The starting design was a 74-residue minibinder directed at 5-hydroxyisourate hydrolase from Diptera. All structures and binding outcomes described here came from computation, and none was measured.

Target sequence: MDVHQRYIIRVTTEPVSAPSSPSSSDMPSHKSLTISTHILDTSRGRAATNVPVTLFKLENDIWKQISQNVTNQDGRAPGLVPNGDLTVGLYKLHFDTAEYFKQTTTRFLYPFVEIVFNCDELGHYHIPLLLNPFGYSTYRGT

Starting binder sequence: QGFNLDKLKKVMSPEEIKRLIPKLKAIRILLNEGEFNEEVAKHFDPILYKRFIKVFKITSLDELKEAVVELLKQ

The two are predicted to dock like this:
Amino acid sequence: MDVHQRYIIRVTTEPVSAPSSPSSSDMPSHKSLTISTHILDTSRGRAATNVPVTLFKLENDIWKQISQNVTNQDGRAPGLVPNGDLTVGLYKLHFDTAEYFKQTTTRFLYPFVEIVFNCDELGHYHIPLLLNPFGYSTYRGT
Amino acid sequence: QGFNLDKLKKVMSPEEIKRLIPKLKAIRILLNEGEFNEEVAKHFDPILYKRFIKVFKITSLDELKEAVVELLKQ
Repeated sequence: MDVHQRYIIRVTTEPVSAPSSPSSSDMPSHKSLTISTHILDTSRGRAATNVPVTLFKLENDIWKQISQNVTNQDGRAPGLVPNGDLTVGLYKLHFDTAEYFKQTTTRFLYPFVEIVFNCDELGHYHIPLLLNPFGYSTYRGT
Repeated sequence: QGFNLDKLKKVMSPEEIKRLIPKLKAIRILLNEGEFNEEVAKHFDPILYKRFIKVFKITSLDELKEAVVELLKQ
């Protein structure tokens, strides 16, 4: 089932909680905001390798690029969160799915997939992509 | 009680089984990495998940993993 579920964008109208200013210069034990993904090709039953993935954050109505990586043999893109403190807000992952399907001369519908999600509190956000040539599904994973 | 391929073949055609293989391989990856649960299953094949529970009386993720492994050996 590559599903007939629609991609659901959860956008909140509630104010995004601003991080509290730290009272000292070094608070590494505080919760951080981290983002990860995992791409599986459900039409072949394997990880989707060599897929370019770009992470953006919405700032002042502009999508600012945070990082770009390519999925490894496990279908993961380590290093999406650079060494630094991501803040709460709206993020977008861009998956260059055309680059993936061209590797095997596969007909496909989606030249890229973009997933916008709201990180309204600190914590870990795992956003997998289940991908086939004519459909995809996403969810918040673990 | 346990997974049995002959029992599966009585309820599923060869074409249905063939179409499931890639999905079962993807499920196996997620199970091996601790990334599969009931919420995730909704994004695969809800009828497949219900069929496994009902027909094979699978009551846990460990039993599901064993069934997936056995099916993929075929």

The binder's second helix lay across a strand and loop of the target, with binder Pro22 against target Ser43 and Arg44, Lys25 against Gly45, Ile29 against Leu40 and Arg46, and Leu30 against Leu40. Binder Glu33 and Glu35 formed salt bridges with target Arg76, and Glu35 also hydrogen-bonded to target His38 and His126. From the third helix, binder Val40 and His43 rested on target Tyr139, with His43 hydrogen-bonded to Ser137, while binder Phe44 in the following loop met target Leu130. Each mutant was made from, and compared with, the incumbent, meaning the best design up to that point.

With the starting design as the baseline, P22E, E35N and H43Q together sharply lowered predicted affinity. The mutant could not be placed reliably on the target. It altered the proline beside target Ser43 and Arg44, the charge paired with Arg76 and the histidine bonded to Ser137, so no single mutation could be blamed.

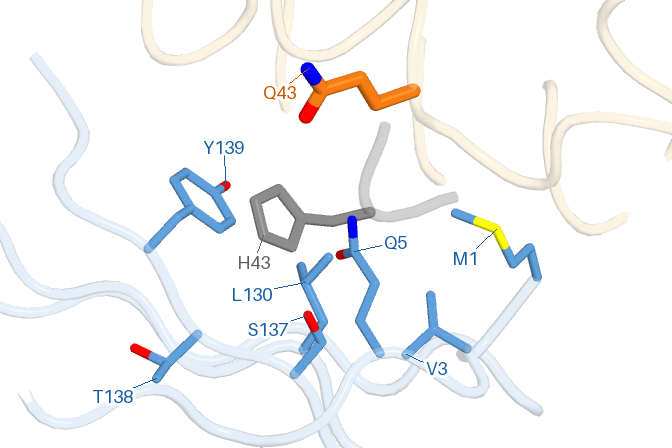
H43Q is overlaid on the earlier design's pose near target Leu130, Ser137 and Tyr139, with the old side chain gray, the new one orange and target residues blue. These views use one predicted model apiece and draw its polar contacts as dashes; a bond that most other predictions lack is treated as absent in the text.

The binder was next changed by A26V and H43Q, and what followed for predicted binding was impairment. In the second helix, Val26 packed against target Leu40, Thr42 and Gly45, which alanine had only grazed. Gln43, however, lost the hydrogen bond to target Ser137 and kept little contact with Tyr139, and the binder shifted. The loss at position 43 may have outweighed the added packing.

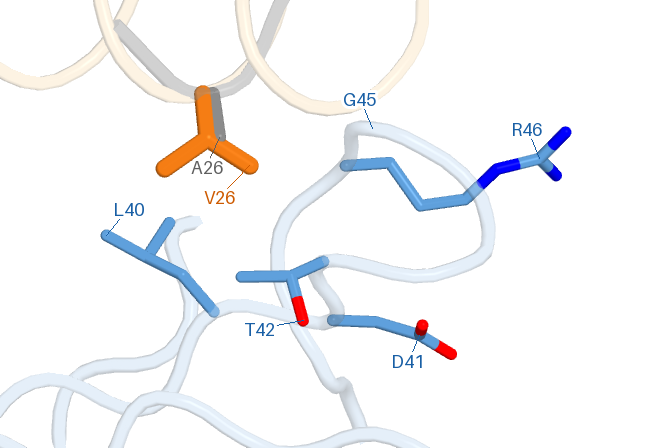
A26V is shown with target Leu40, Thr42 and Gly45.

The mutant carrying K25R, I29L and F44Y was classed as strongly affinity-lowering in the prediction. Although chemically conservative, these mutations all fell on packing residues, facing target Gly45, Leu40 and Arg46, and Leu130, respectively. No dependable pose emerged to show which change was poorly tolerated.

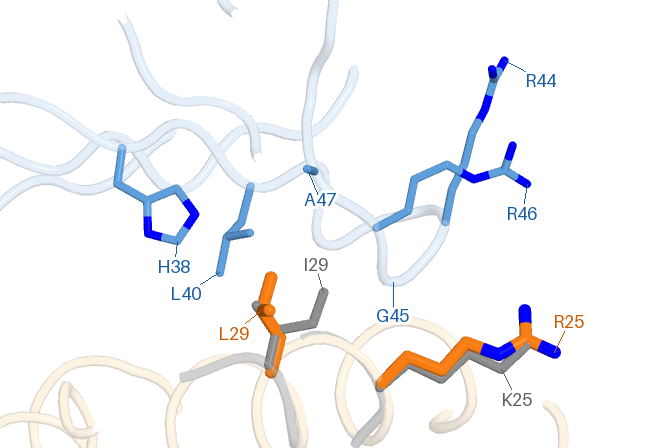
I29L and K25R are overlaid on the earlier pose near target Leu40, Gly45 and Arg46.

The binder with A26V and E33S was predicted to outbind the incumbent by a wide margin. Val26 again settled against target Leu40, Thr42 and Gly45, this time with binder His43 retained. Ser33 gave up the salt bridge to target Arg76 and scarcely reached that residue, so the bridge was dispensable in this combination. Filling the space left by alanine with a small branched hydrophobe was a plausible source of the gain, although neither mutation was tested alone. This mutant became the incumbent.

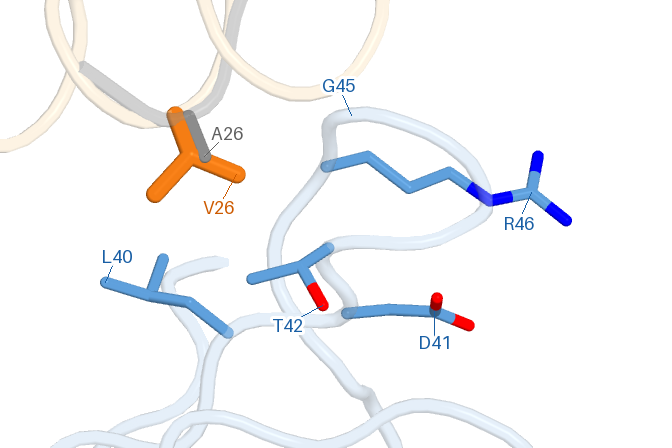
A26V is shown beside target Leu40, Thr42 and Gly45.

The computed binding outcome for L30Y, relative to the new incumbent, was a large loss. Binder Leu30 had made a nonpolar contact with target Leu40, whereas the tyrosine mutant had no trustworthy pose. A rigid, hydroxyl-bearing ring probably fitted poorly in a space suited to leucine.

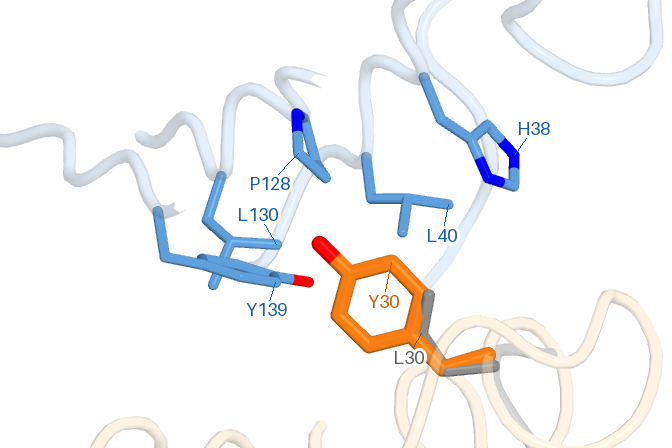
L30Y is overlaid on the earlier pose near target His38, Leu40 and Leu130.

With P22A, modelled binding came out stronger than for the incumbent. Binder Pro22 had packed against target Ser43, while Ala22 only brushed the loop region from Thr42 to Gly45. These lighter contacts did not explain the gain. Alanine may have suited the second helix better, since it restores the backbone amide hydrogen that proline lacks. P22A was carried forward.

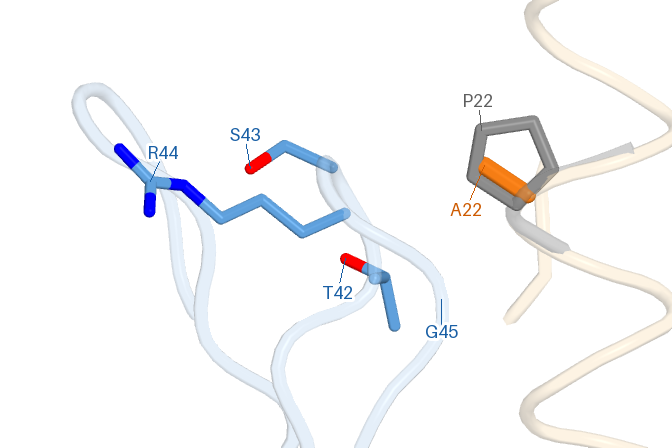
P22A is shown with target Thr42, Ser43, Arg44 and Gly45.

Against that baseline, A22P, V26Y and E35M greatly reduced predicted affinity, and the binder's placement became uncertain. The mutant restored the less favorable proline, put a bulky ring where valine had fitted against target Leu40, Thr42 and Gly45, and removed the carboxylate serving His38, His126 and Arg76. Any of these could have contributed.

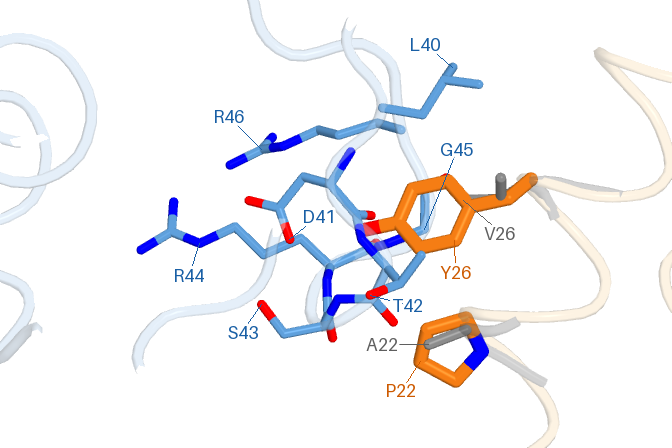
V26Y and A22P are overlaid on the earlier pose along target Leu40 to Arg46.

The binder was then changed by K23I, L30F and F44Y, with severe impairment of predicted binding. Binder Lys23 had only skimmed target Thr42, whereas Leu30 had packed on Leu40, and Phe44 on Thr42 and Leu130. No reliable pose was obtained. The result was consistent with a ring being unwelcome at position 30, though the added hydroxyl at position 44 or the change at 23 could also have mattered.

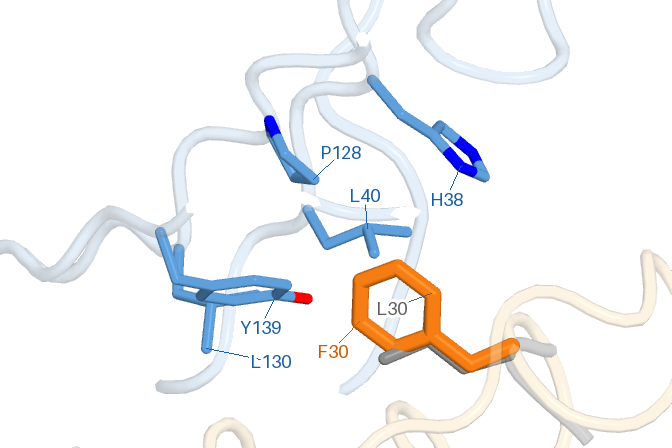
L30F is overlaid on the earlier pose near target His38, Leu40 and Leu130.

The I17L and H43K mutant was classed as strongly affinity-lowering by computation. Position 17, in the second helix, had no persistent target contact with either side chain. Lys43 still lay against target Tyr139 but lost the hydrogen bond and packing that histidine had made with Ser137, making position 43 the likelier cause.

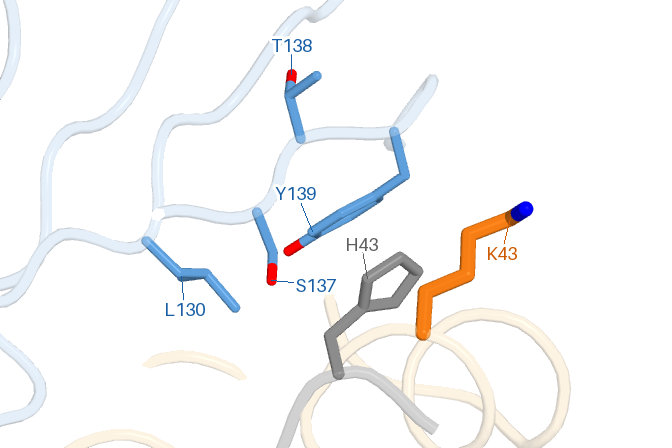
H43K is shown with target Leu130, Ser137 and Tyr139.

The binder with K23R, E35F and H43F was predicted to fall far short of the incumbent, and its pose could not be established. Beyond the conservative change near target Thr42, it replaced the polar residues facing His38, His126, Arg76 and Ser137 with phenylalanine. That side chain can supply neither their hydrogen bonds nor the salt bridge, which probably mattered more than the hydrophobic surface it added.

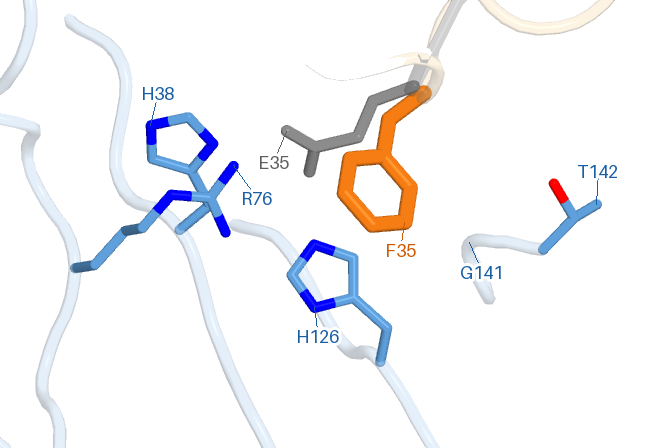
E35F is shown near target His38, Arg76 and His126.

The predicted outcome for H43R alone was a large loss. Arg43 made no lasting target contact in place of those with Ser137 and Tyr139, and the binder moved to a different pose. A long, charged side chain apparently could not stand in for the compact imidazole ring.

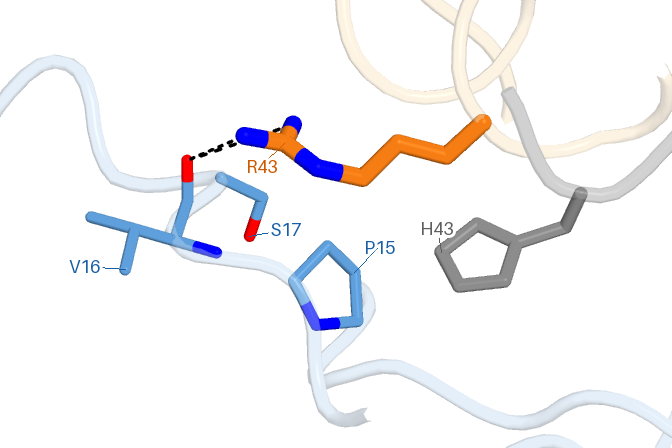
H43R is shown near target Pro15, Val16 and Ser17, with the old binder overlaid on the new pose.

With H43K and R51K, computed binding came out much weaker than for the incumbent. Lys43 held no stable contact with the target, and position 51, in the fourth helix, had none before or after. Binder Glu35 gained packing against target His38 and His126, but this evidently did not compensate.

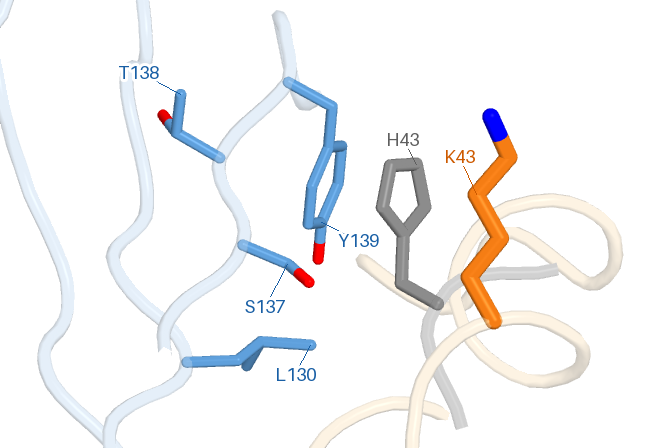
H43K is shown beside target Ser137, Thr138 and Tyr139.

Relative to the incumbent, K25L and L30I lowered predicted affinity steeply. Binder Lys25 had rested on target Gly45 and Leu30 on Leu40, but the mutant yielded no credible pose. Isoleucine branches closer to the backbone than leucine, so shape may have mattered at position 30, although the loss of the lysine was an equally possible cause.

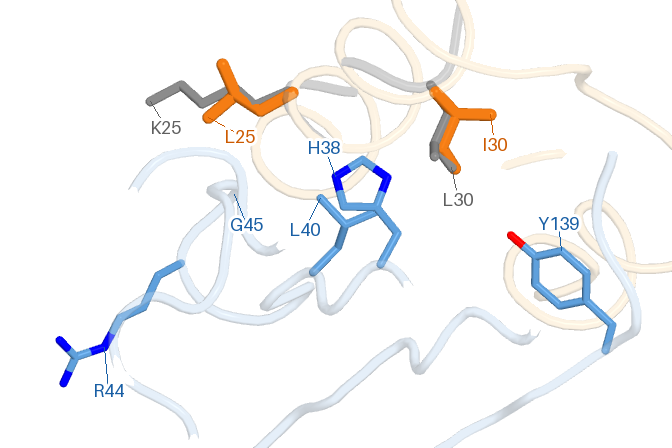
L30I and K25L are overlaid on the earlier pose near target Leu40, Arg44 and Gly45.

The binder was changed by H43K alone, and severe impairment of modelled binding followed. Lys43 made only glancing contact with target Ser137 and Tyr139, without the hydrogen bond, while binder Ala22 gained packing on target Arg44. This mutation was therefore enough for a large predicted loss without I17L or R51K.

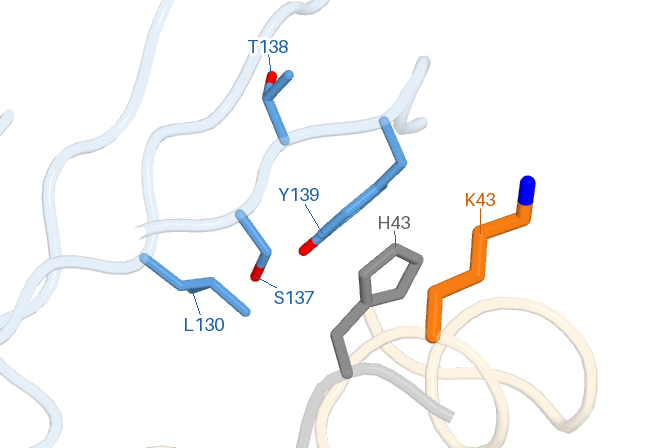
H43K is shown with target Ser137 and Tyr139.

The E35R mutant was classed as strongly affinity-lowering in the model. From its loop, Arg35 still hydrogen-bonded to target His126 and packed against it, but the bond to His38 was gone. The salt bridge with target Arg76 gave way to neighboring positive charges, whose repulsion probably contributed to the loss.

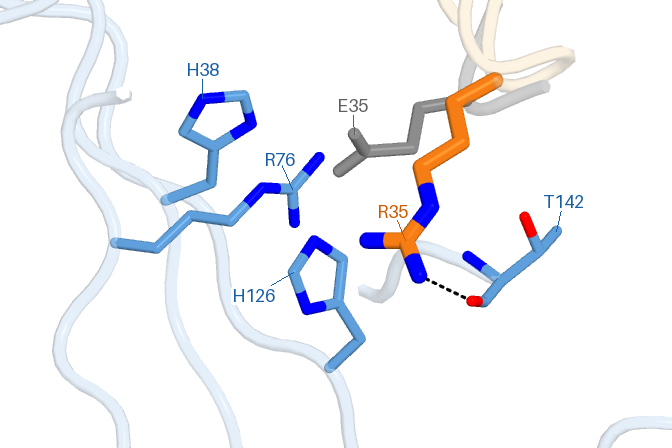
E35R is shown with target His38, Arg76 and His126.

The binder with L5I, K18E and K23Q was predicted to outbind the incumbent. Positions 5 and 18, in the first and second helices, had no sustained target contact, and Gln23 grazed target Thr42 as lysine had. The contacts thus offered no explanation. Reduced positive charge or altered packing within the binder might have helped, but the mutations were not separated. All three were carried forward.

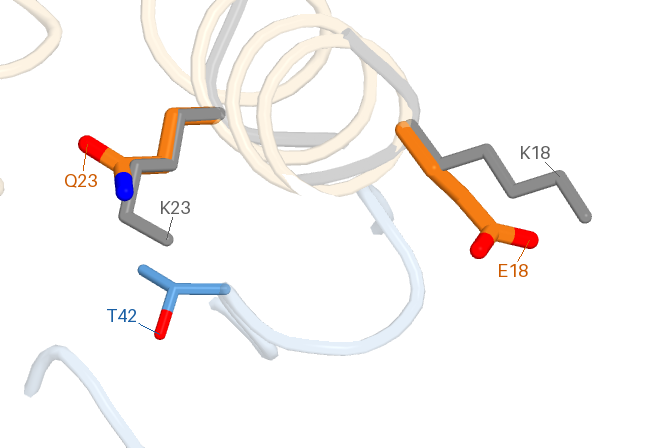
K23Q and K18E are shown with target Thr42.

The computed outcome for N37S and H43K, compared with this incumbent, was a loss. Loop position 37 stayed out of regular contact with the target. Lys43 this time packed against target Leu130, Ser137 and Tyr139 but again lacked the hydrogen bond to Ser137, suggesting that packing alone could not replace histidine.

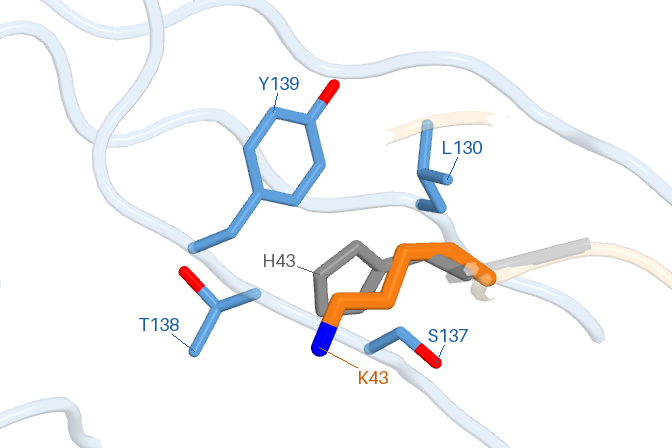
H43K is shown near target Leu130, Ser137 and Tyr139.

With R28Q, predicted binding came out about equal to that of the incumbent, which was retained. Neither side chain at this second-helix position engaged the target consistently, and added packing of binder His43 on target Ser137 brought no net benefit.

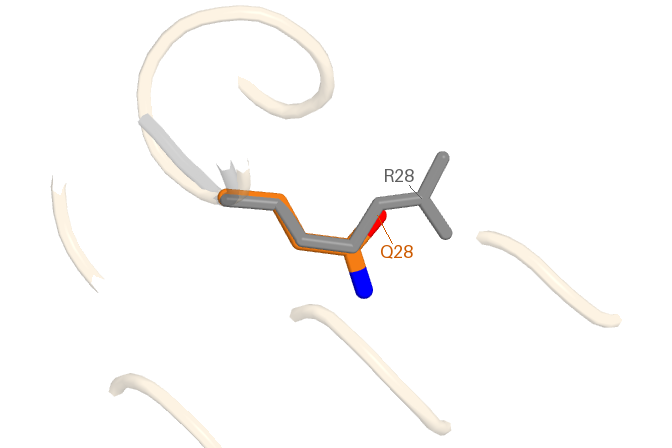
R28Q is shown with no target residue close enough to be drawn.

The best design overall carried L5I, K18E, P22A, K23Q, A26V and E33S, and was predicted to bind far better than the starting design. Its confidently modelled interface included the Val26 packing and a hydrogen bond from the backbone of binder Gly34 to target Thr142.

Final binder sequence: QGFNIDKLKKVMSPEEIERLIAQLKVIRILLNSGEFNEEVAKHFDPILYKRFIKVFKITSLDELKEAVVELLKQ

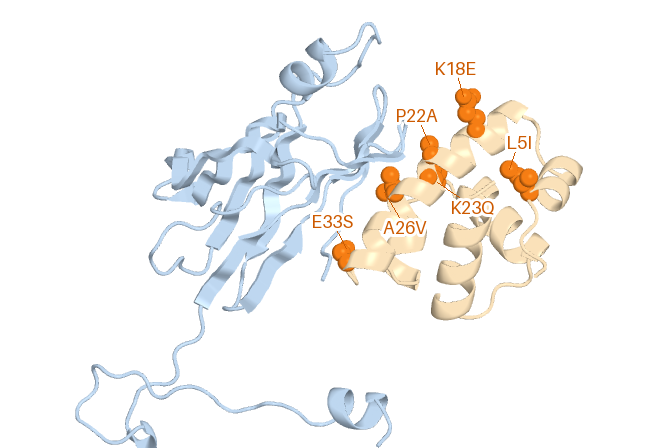
The whole final complex is shown with the target pale blue, the binder pale orange and the side chains that differ from the start as orange spheres.

For this target, the predictions favored aliphatic packing around target Leu40, supported by specific polar contacts. On the binder, that meant Val26 against target Leu40, Thr42 and Gly45, accompanied by Ile29 and Leu30, with alanine preferred to proline at position 22. Position 35 favored glutamate, whose negative charge complemented target Arg76 while it bonded to His38 and His126, whereas the Glu33 salt bridge could be spared. Position 43 favored histidine, which combined a hydrogen bond to target Ser137 with packing on Tyr139. Binder Lys25, Val40 and Phe44 completed the interface at target Gly45, Tyr139 and Leu130, though their individual importance was not tested. The clearest things to avoid were tyrosine at position 30, arginine at 35, and lysine or arginine at 43, each of which alone greatly weakened predicted binding.